A helical methionine, surrounded in the starting model by phenylalanines and leucines from the binder, was the most distinctive residue of the site. It belonged to the target, an SDR family NAD(P)-dependent oxidoreductase from Actinomycetota, against which variants of a 73-residue minibinder were ranked. All structures and binding outcomes here were computed, and none was measured.

Target sequence: MTFVLLTGATRGIGQAAAIQLARSGAELAVVGRDHERVKRVADEAEAAGGGAQVHQHVADLSLMADVRALAADALDRYERIDVLANNAGALFNTRRETAEGLERTFALNHLAPFLLTNLLRERLVGGRVVTTASDAHAGGRLDLEDLQSKRSYAAMRVYATTKLCNILFTRELARRAPELRANCFHPGVVRTGFAKEEGGIWRLLTTLGAPFFRSPARGARSLVWLALSEEAGALSGEYVEDENVRSPSAQARDSSLAATLWARSAKLAGLPAEAAA

Starting binder sequence: DDEEIKKRLIIAFIIFFIKVRILEIINEQIRKNAGDKKERKKLEDLKEKLQEFIRANLDYLERLEDEYQRRKR

Predicted starting complex, target first:
């Protein structure tokens, strides 16, 4: 029985993945920031899995203190984690810093999976790390001198850049940690709640774009495949779309860039110097 | 003026996502043509150009988002 720790589990791709993983017989721990939504998804996944208990964690992963608390709780509760699924992520219209002084998109989409994975490495020996990326990464532009977009902020560029970071992280993790399998995937262009929050124009975009958007269930398939399939167990450092390996952009394949991003991320997240090396 | 910028933002977002969808299609065609070295090379070149166009699309969108935010302040 495969034990999966899934972040970003309470809506969209993550909710669909939780249900599909449970239906496939996986044991689950689900993470979300809203207690009521976490309980709701846990109940849904328990029902889908025939009543097997789903463990619940409440954390705001944009805060590195919450990432550390989650990791500490997981280390205390779980002797082994077969799969860490880093799915939490968001697109934020405006630049805001968290209480820790970190730009929230970079913190949530990149630093959280980076830190959580590194803190849980001893439980992931022989296991898998699955990270949600996107073909949107091709539009990313990683500026090592301004990782946190202090000089200028454009929501879609920042989002795309963090998806590029997800691929760079995956490839560097695979190189550094031969004891585990690290892969990432593009879920497709999946329907989001973005239009509801912005109103008029974004509601129109959702309506006109509907034929181009995938369901969350369809978007979750590569996550589940990377987590559970024997075929995916042979992969590491790969970018997957619709259960097939794909070449990401040239920037995403730059090993020197991946190593530099890793070192800068370790310093920003407060990891020991040996992790930065 | 504000309505003009919003209209351009919508169009740029739509075009961006259409390009991402086309990239998905090209990736599948590369898989289907794995045994045809010449056709695969043509598709890989097209993929690279499309990725460049996606980046340029976001350069334009970034300029529009910057202008929109300045007017709101």
């Amino acid at each position: 029985m495969t034990f999966v720790l899934l972040t970003g589990a309470t809506r969209g791709i993550g909710q669909a993945a939780a249900i599909q993983l449970a239906r496939s017989g996986a044991e689950l721990a689900v993470v979300g920031r809203d207690h009521e939504r976490v309980k709701r998804v846990a109940d849904e996944a328990e029902a889908a899995g025939g009543g097997a208990q789903v463990h619940q964690h409440v954390a705001d992963l944009s805060l590195m203190a919450d990432v550390r608390a989650l990791a500490a709780d997981a280390l205390d509760r779980y002797e082994r984690i077969d799969v860490l699924a880093n799915n939490a992520g968001a697109l934020f219209n405006t630049r805001r810093e968290t209480a820790e002084g970190l730009e929230r998109t970079f913190a949530l989409n990149h630093l959280a999976p980076f830190l959580l994975t590194n803190l849980l490495r001893e439980r992931l020996v022989g296991g898998r790390v699955v990270t949600t990326a996107s073909d949107a990464h091709a539009g990313g532009r990683l500026d090592l001198e301004d990782l946190q977009s202090k000089r200028s902020y454009a929501a879609m560029r920042v989002y795309a850049t963090t998806k590029l970071c997800n691929i760079l992280f995956t490839r560097e993790l695979a190189r550094r940690a031969p004891e585990l399998r690290a892969n990432c995937f593009h879920p497709g262009v999946v329907r989001t709640g973005f239009a509801k929050e912005e109103g008029g124009i974004w509601r129109l975009l959702t309506t006109l774009g509907a034929p181009f958007f995938r369901s969350p269930a369809r978007g979750a398939r590569s996550l589940v495949w990377l987590a559970l399939s024997e075929e995916a167990g042979a992969l590491s450092g790969e970018y997957v779309e619709d259960e097939n390996v794909r070449s990401p952009s040239a920037q995403a394949r730059d090993s020197s860039l991946a190593a530099t991003l890793w070192a800068r991320s370790a310093k920003l997240a407060g990891l020991p110097a040996e992790a930065a090396a | 003026d504000d309505e003009e910028i919003k209209k351009r933002l919508i169009i740029a977002f739509i075009i961006f996502f259409i390009k991402v969808r086309i990239l998905e299609i090209i990736n599948e065609q590369i898989r289907k043509n794995a045994g045809d070295k010449k056709e695969r090379k043509k598709l890989e070149d097209l993929k690279e150009k499309l990725q460049e166009f996606i980046r340029a699309n976001l350069d334009y969108l970034e300029r529009l988002e910057d202008e929109y935010q300045r007017r709101k302040r």

Each substitution was made in the best design so far, initially the starting binder, and compared with it.

## Round 1: Ile14Val

Ile14Val shortened a side chain on binder helix 1 that rested against target Leu205. The prediction was no real difference, and Ile14 stayed. Valine met target Trp202 instead, suggesting that one hydrophobic contact had compensated for another.

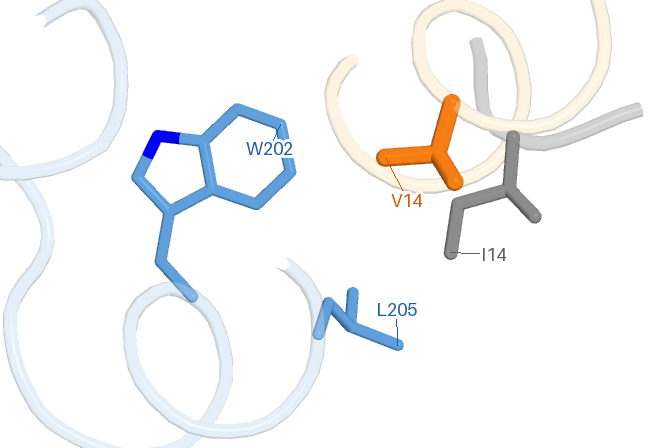
Ile14Val, with the old side chain in gray, the new one in orange, and target Trp202 and Leu205 in blue. Dashes in these pictures mark polar contacts in a single prediction; a bond that most other predictions lack is treated as absent in the text.

## Round 2: Arg55Trp

Arg55Trp replaced a helix 2 arginine that hydrogen-bonded to the target's Ala138 backbone, touched Gly139 and the like-charged Arg141, and bonded through its own backbone to Arg157. Afterwards, the binder was predicted to hold the target far more loosely, so Arg55 remained. The variant could not be placed reliably; the rigid indole may have been too bulky here.

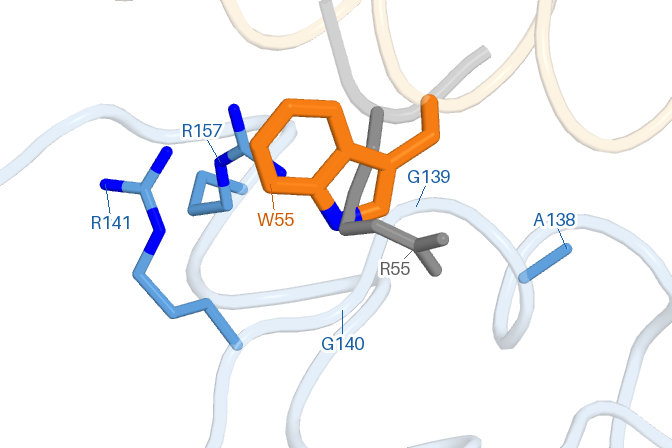
Arg55Trp beside target Ala138, Gly139, Arg141 and Arg157.

## Round 3: Asp59Gln

Asp59Gln neutralized a helix 2 residue that formed salt bridges with target Arg141 and Arg157. It was expected to weaken the complex greatly and was dropped. No dependable binding geometry emerged, plausibly because an amide could not balance the charge of these arginines.

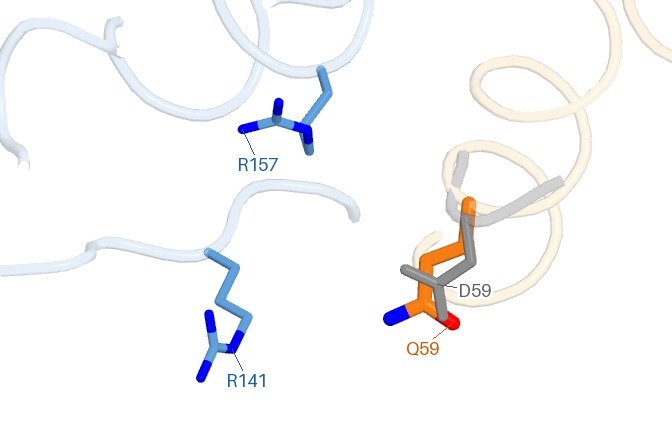
Asp59Gln with target Arg141 and Arg157.

## Round 4: Asn27Lys

Asn27Lys altered a helix 1 residue that hydrogen-bonded to target Glu241 and lay against Arg246. The computed verdict was far worse, and Asn27 was retained. The new contacts were uncertain, but the longer lysine may have overshot Glu241 while bringing positive charge near Arg246.

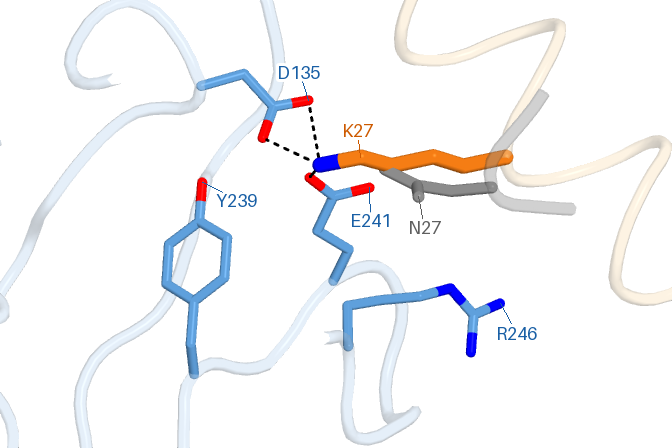
Asn27Lys among target Asp135, Tyr239, Glu241 and Arg246.

## Round 5: Glu28Asp

Glu28Asp shortened the helix 1 acid that formed a salt bridge with target Arg246. The modelled binder then held on about as tightly as the best design so far, which kept Glu28. Aspartate only grazed Arg246, and binder Ile10 lost contact with target Ile201, suggesting that neither interaction contributed much.

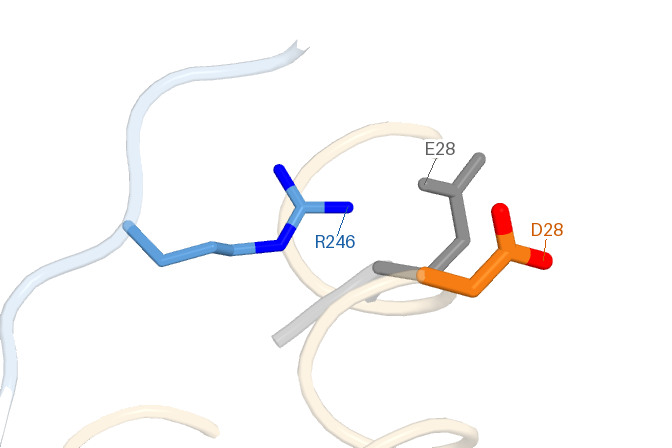
Glu28Asp next to target Arg246.

## Round 6: Glu65His

Glu65His replaced a helix 2 glutamate that touched target Ala154 and hydrogen-bonded to the backbone of Ala155. A weaker complex was expected, and the substitution was set aside. The model gave no trustworthy placement; a shorter, stiffer histidine perhaps could not reproduce the carboxylate's approach to the backbone.

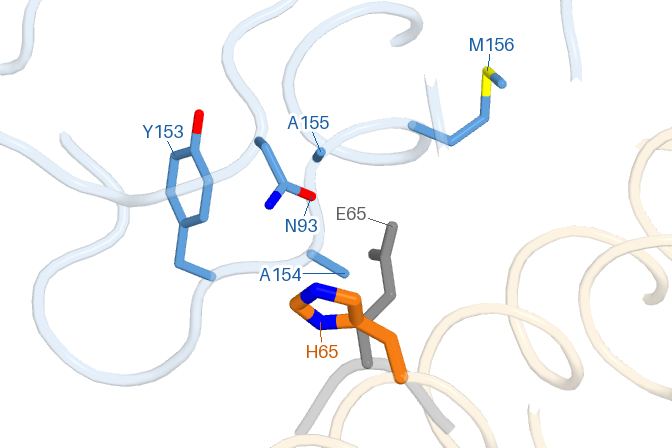
Glu65His near target Tyr153, Ala154, Ala155 and Met156.

## Round 7: Arg21Lys

Arg21Lys preserved the charge of a helix 1 residue that only brushed target Val189 and Phe212. The prediction came out better, and Lys21 was carried forward. Lysine hydrogen-bonded to the Phe212 backbone, despite the nearby positive charge of target Arg214.

Elsewhere, binder Ile10 and Phe13 gained contacts with target Leu204 and Leu205, respectively, and binder Glu48 formed a salt bridge with target Arg253, while binder Ile14 left Leu205. The benefit may have reflected both the new hydrogen bond and a small reseating of the binder.

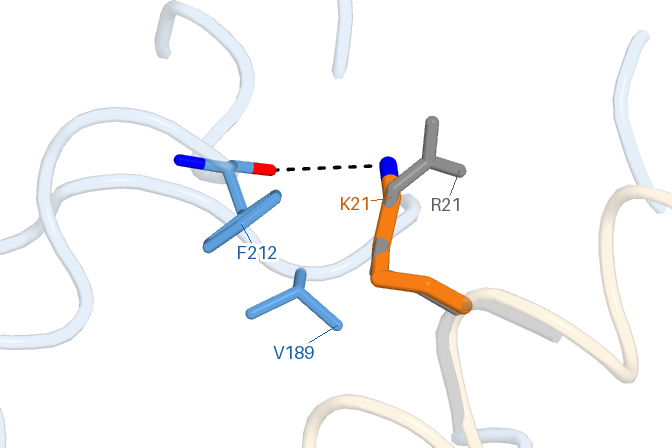
Arg21Lys with target Val189 and Phe212.

## Round 8: Glu65Tyr

Glu65Tyr put a large aromatic ring where glutamate had met target Ala154 and the Ala155 backbone. With this change, the predicted hold on the target was far looser, and Glu65 stayed. The binder's position was unresolved, and the tyrosine hydroxyl was apparently no substitute for a flexible carboxylate.

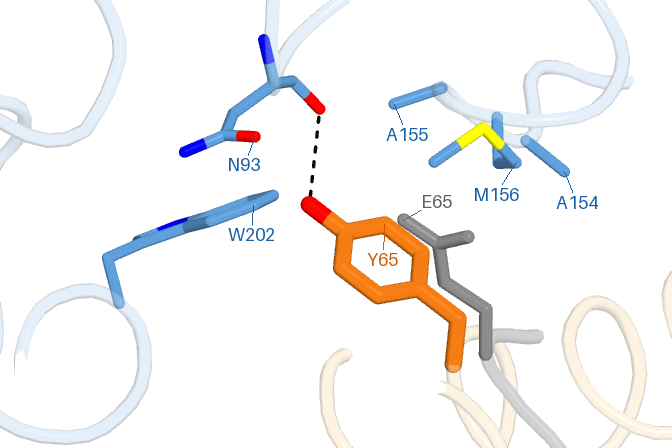
Glu65Tyr beside target Ala154, Ala155, Met156 and Trp202.

## Round 9: Lys21Phe

Lys21Phe removed the amine that bonded to the target's Phe212 backbone near Arg214. This was expected to weaken the complex, so Lys21 was kept. The new ring lay against Phe212, while binder Ile10 lost target Leu204 and binder Arg55 lost its hydrogen bond to target Ala138. Lysine's small polar tip seemed to suit this spot better than either a ring or arginine's broad guanidinium.

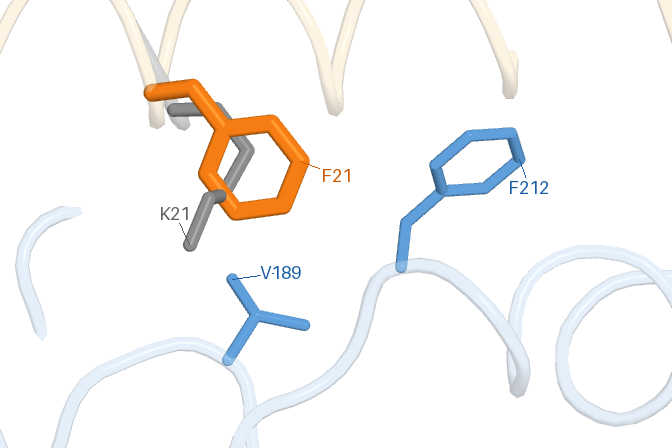
Lys21Phe alongside target Val189 and Phe212.

## Round 10: Glu65Phe

Glu65Phe placed a wholly nonpolar side chain where glutamate had contacted target Ala154 and bonded to the Ala155 backbone. The computed result was far worse, and the variant was discarded. Again, no reliable complex was obtained. Histidine, tyrosine and phenylalanine all exchanged a flexible acid for a ring, so lost polar chemistry, added bulk or both could have been responsible.

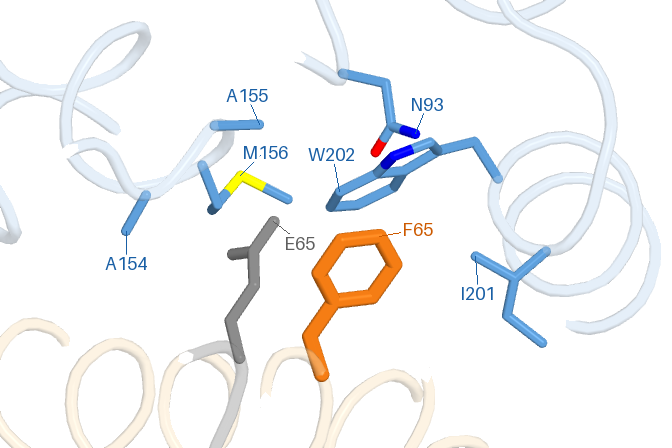
Glu65Phe near target Ala154, Ala155, Met156 and Trp202.

## Round 11: Asn27Met

Asn27Met removed the amide that bonded to target Glu241 alongside Arg246. The resulting binder was predicted to grip far more loosely than the best design so far and was not pursued. Its contacts could not be assigned with confidence. Since neutral methionine fared as poorly as lysine, extra length or loss of the amide was a likelier explanation than charge alone.

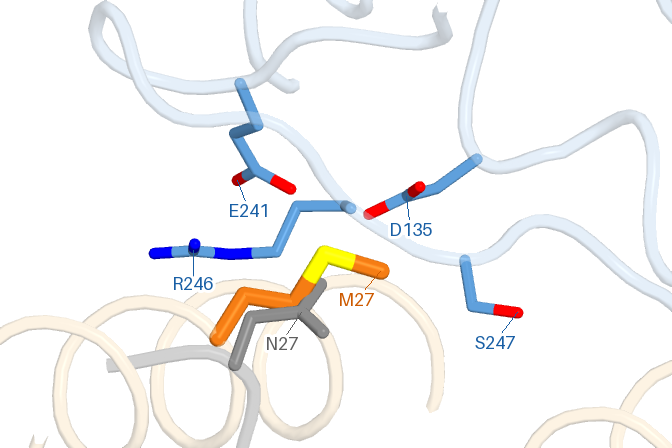
Asn27Met among target Asp135, Glu241, Arg246 and Ser247.

## Round 12: Ile54Met

Ile54Met exchanged a branched helix 2 residue, seated against target Ala138, for an unbranched one. It was expected to strengthen the complex greatly and was adopted. Methionine still touched Ala138, while binder Phe16 reached target Gly139 and binder Asp66 hydrogen-bonded to target Ser152. Binder Ile10 lost target Leu204, and binder Arg55 lost its bond to the Ala138 backbone.

The local contacts did not explain so large a gain, although a more flexible side chain may have let the helices settle more favorably.

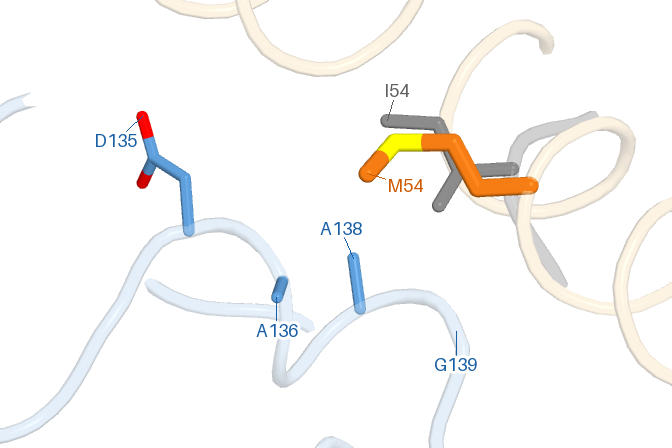
Ile54Met with target Asp135, Ala136, Ala138 and Gly139.

## Round 13: Arg31Ala

Arg31Ala truncated a helix 1 residue that touched target Asn244 and sat near the like-charged Arg246. The prediction was essentially no change, and Arg31 remained. Alanine made only marginal contact with Arg246, so relief of repulsion may have offset the lost packing.

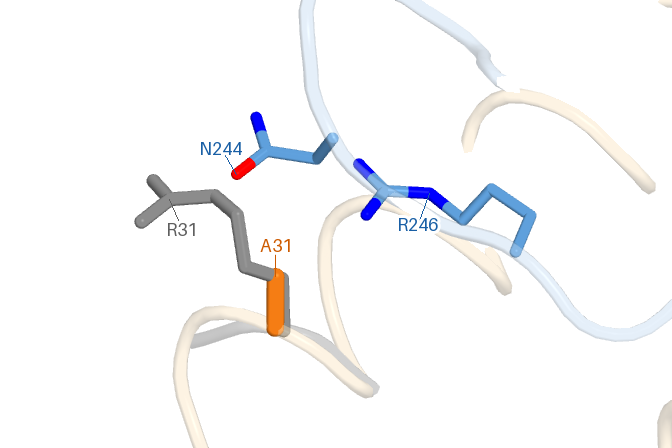
Arg31Ala beside target Asn244 and Arg246.

## Round 14: Phe17Ile

Phe17Ile replaced a helix 1 ring that lay against target Met156 and Val189. Afterwards, the modelled binder held the target more tightly, and Ile17 was kept. Isoleucine contacted target Phe212 instead, while binder Val20 gained packing against target Ala136 and binder Glu62 against target Ser152. The smaller hydrophobic residue possibly allowed a closer fit.

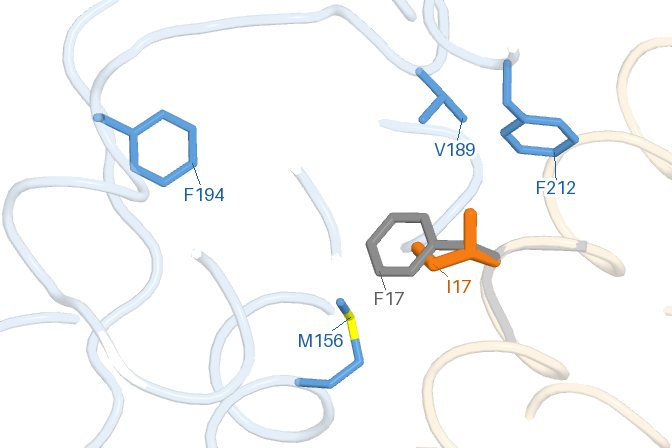
Phe17Ile among target Met156, Val189, Phe194 and Phe212.

## The final design and the target's preferences

The best design overall was Phe17Ile + Arg21Lys + Ile54Met. It was predicted to bind far better than the starting binder, and its interface was modelled with confidence.

Final binder sequence: DDEEIKKRLIIAFIIFIIKVKILEIINEQIRKNAGDKKERKKLEDLKEKLQEFMRANLDYLERLEDEYQRRKR

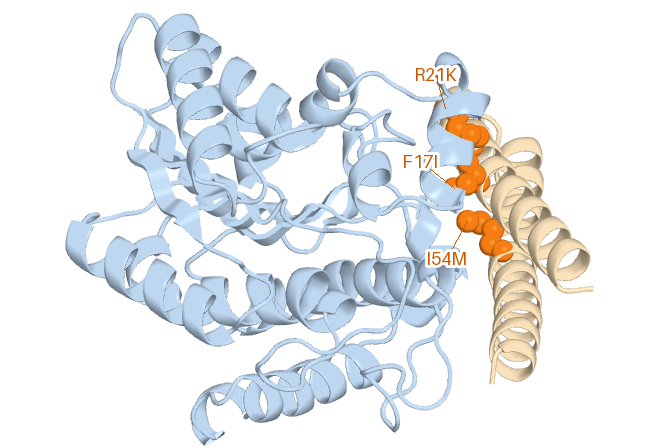
The final complex, with the target in pale blue, the binder in pale orange, and side chains that differ from the start as orange spheres.

The predictions favored a hydrophobic center, with binder Phe13, Phe16 and Leu58 around target Met156. Nearby, they preferred a flexible methionine at binder position 54 against target Ala138, and isoleucine at 17 and lysine at 21 against target Phe212. Lys21 ended up packing there without its earlier hydrogen bond, so its shape may also have mattered.

Around this center, the models favored specific polar side chains on the binder: an acid at 59 facing target Arg141 and Arg157, a short amide at 27 facing target Glu241, arginine at 55 beside target Gly139, and glutamate at 65 beside target Ala154. Positions 14, 28 and 31 tolerated the smaller residues tried, without benefit. The changes predicted to be worth avoiding were neutralizing position 59, replacing the amide at 27 with a longer side chain, and placing aromatic rings at 21, 55 or 65.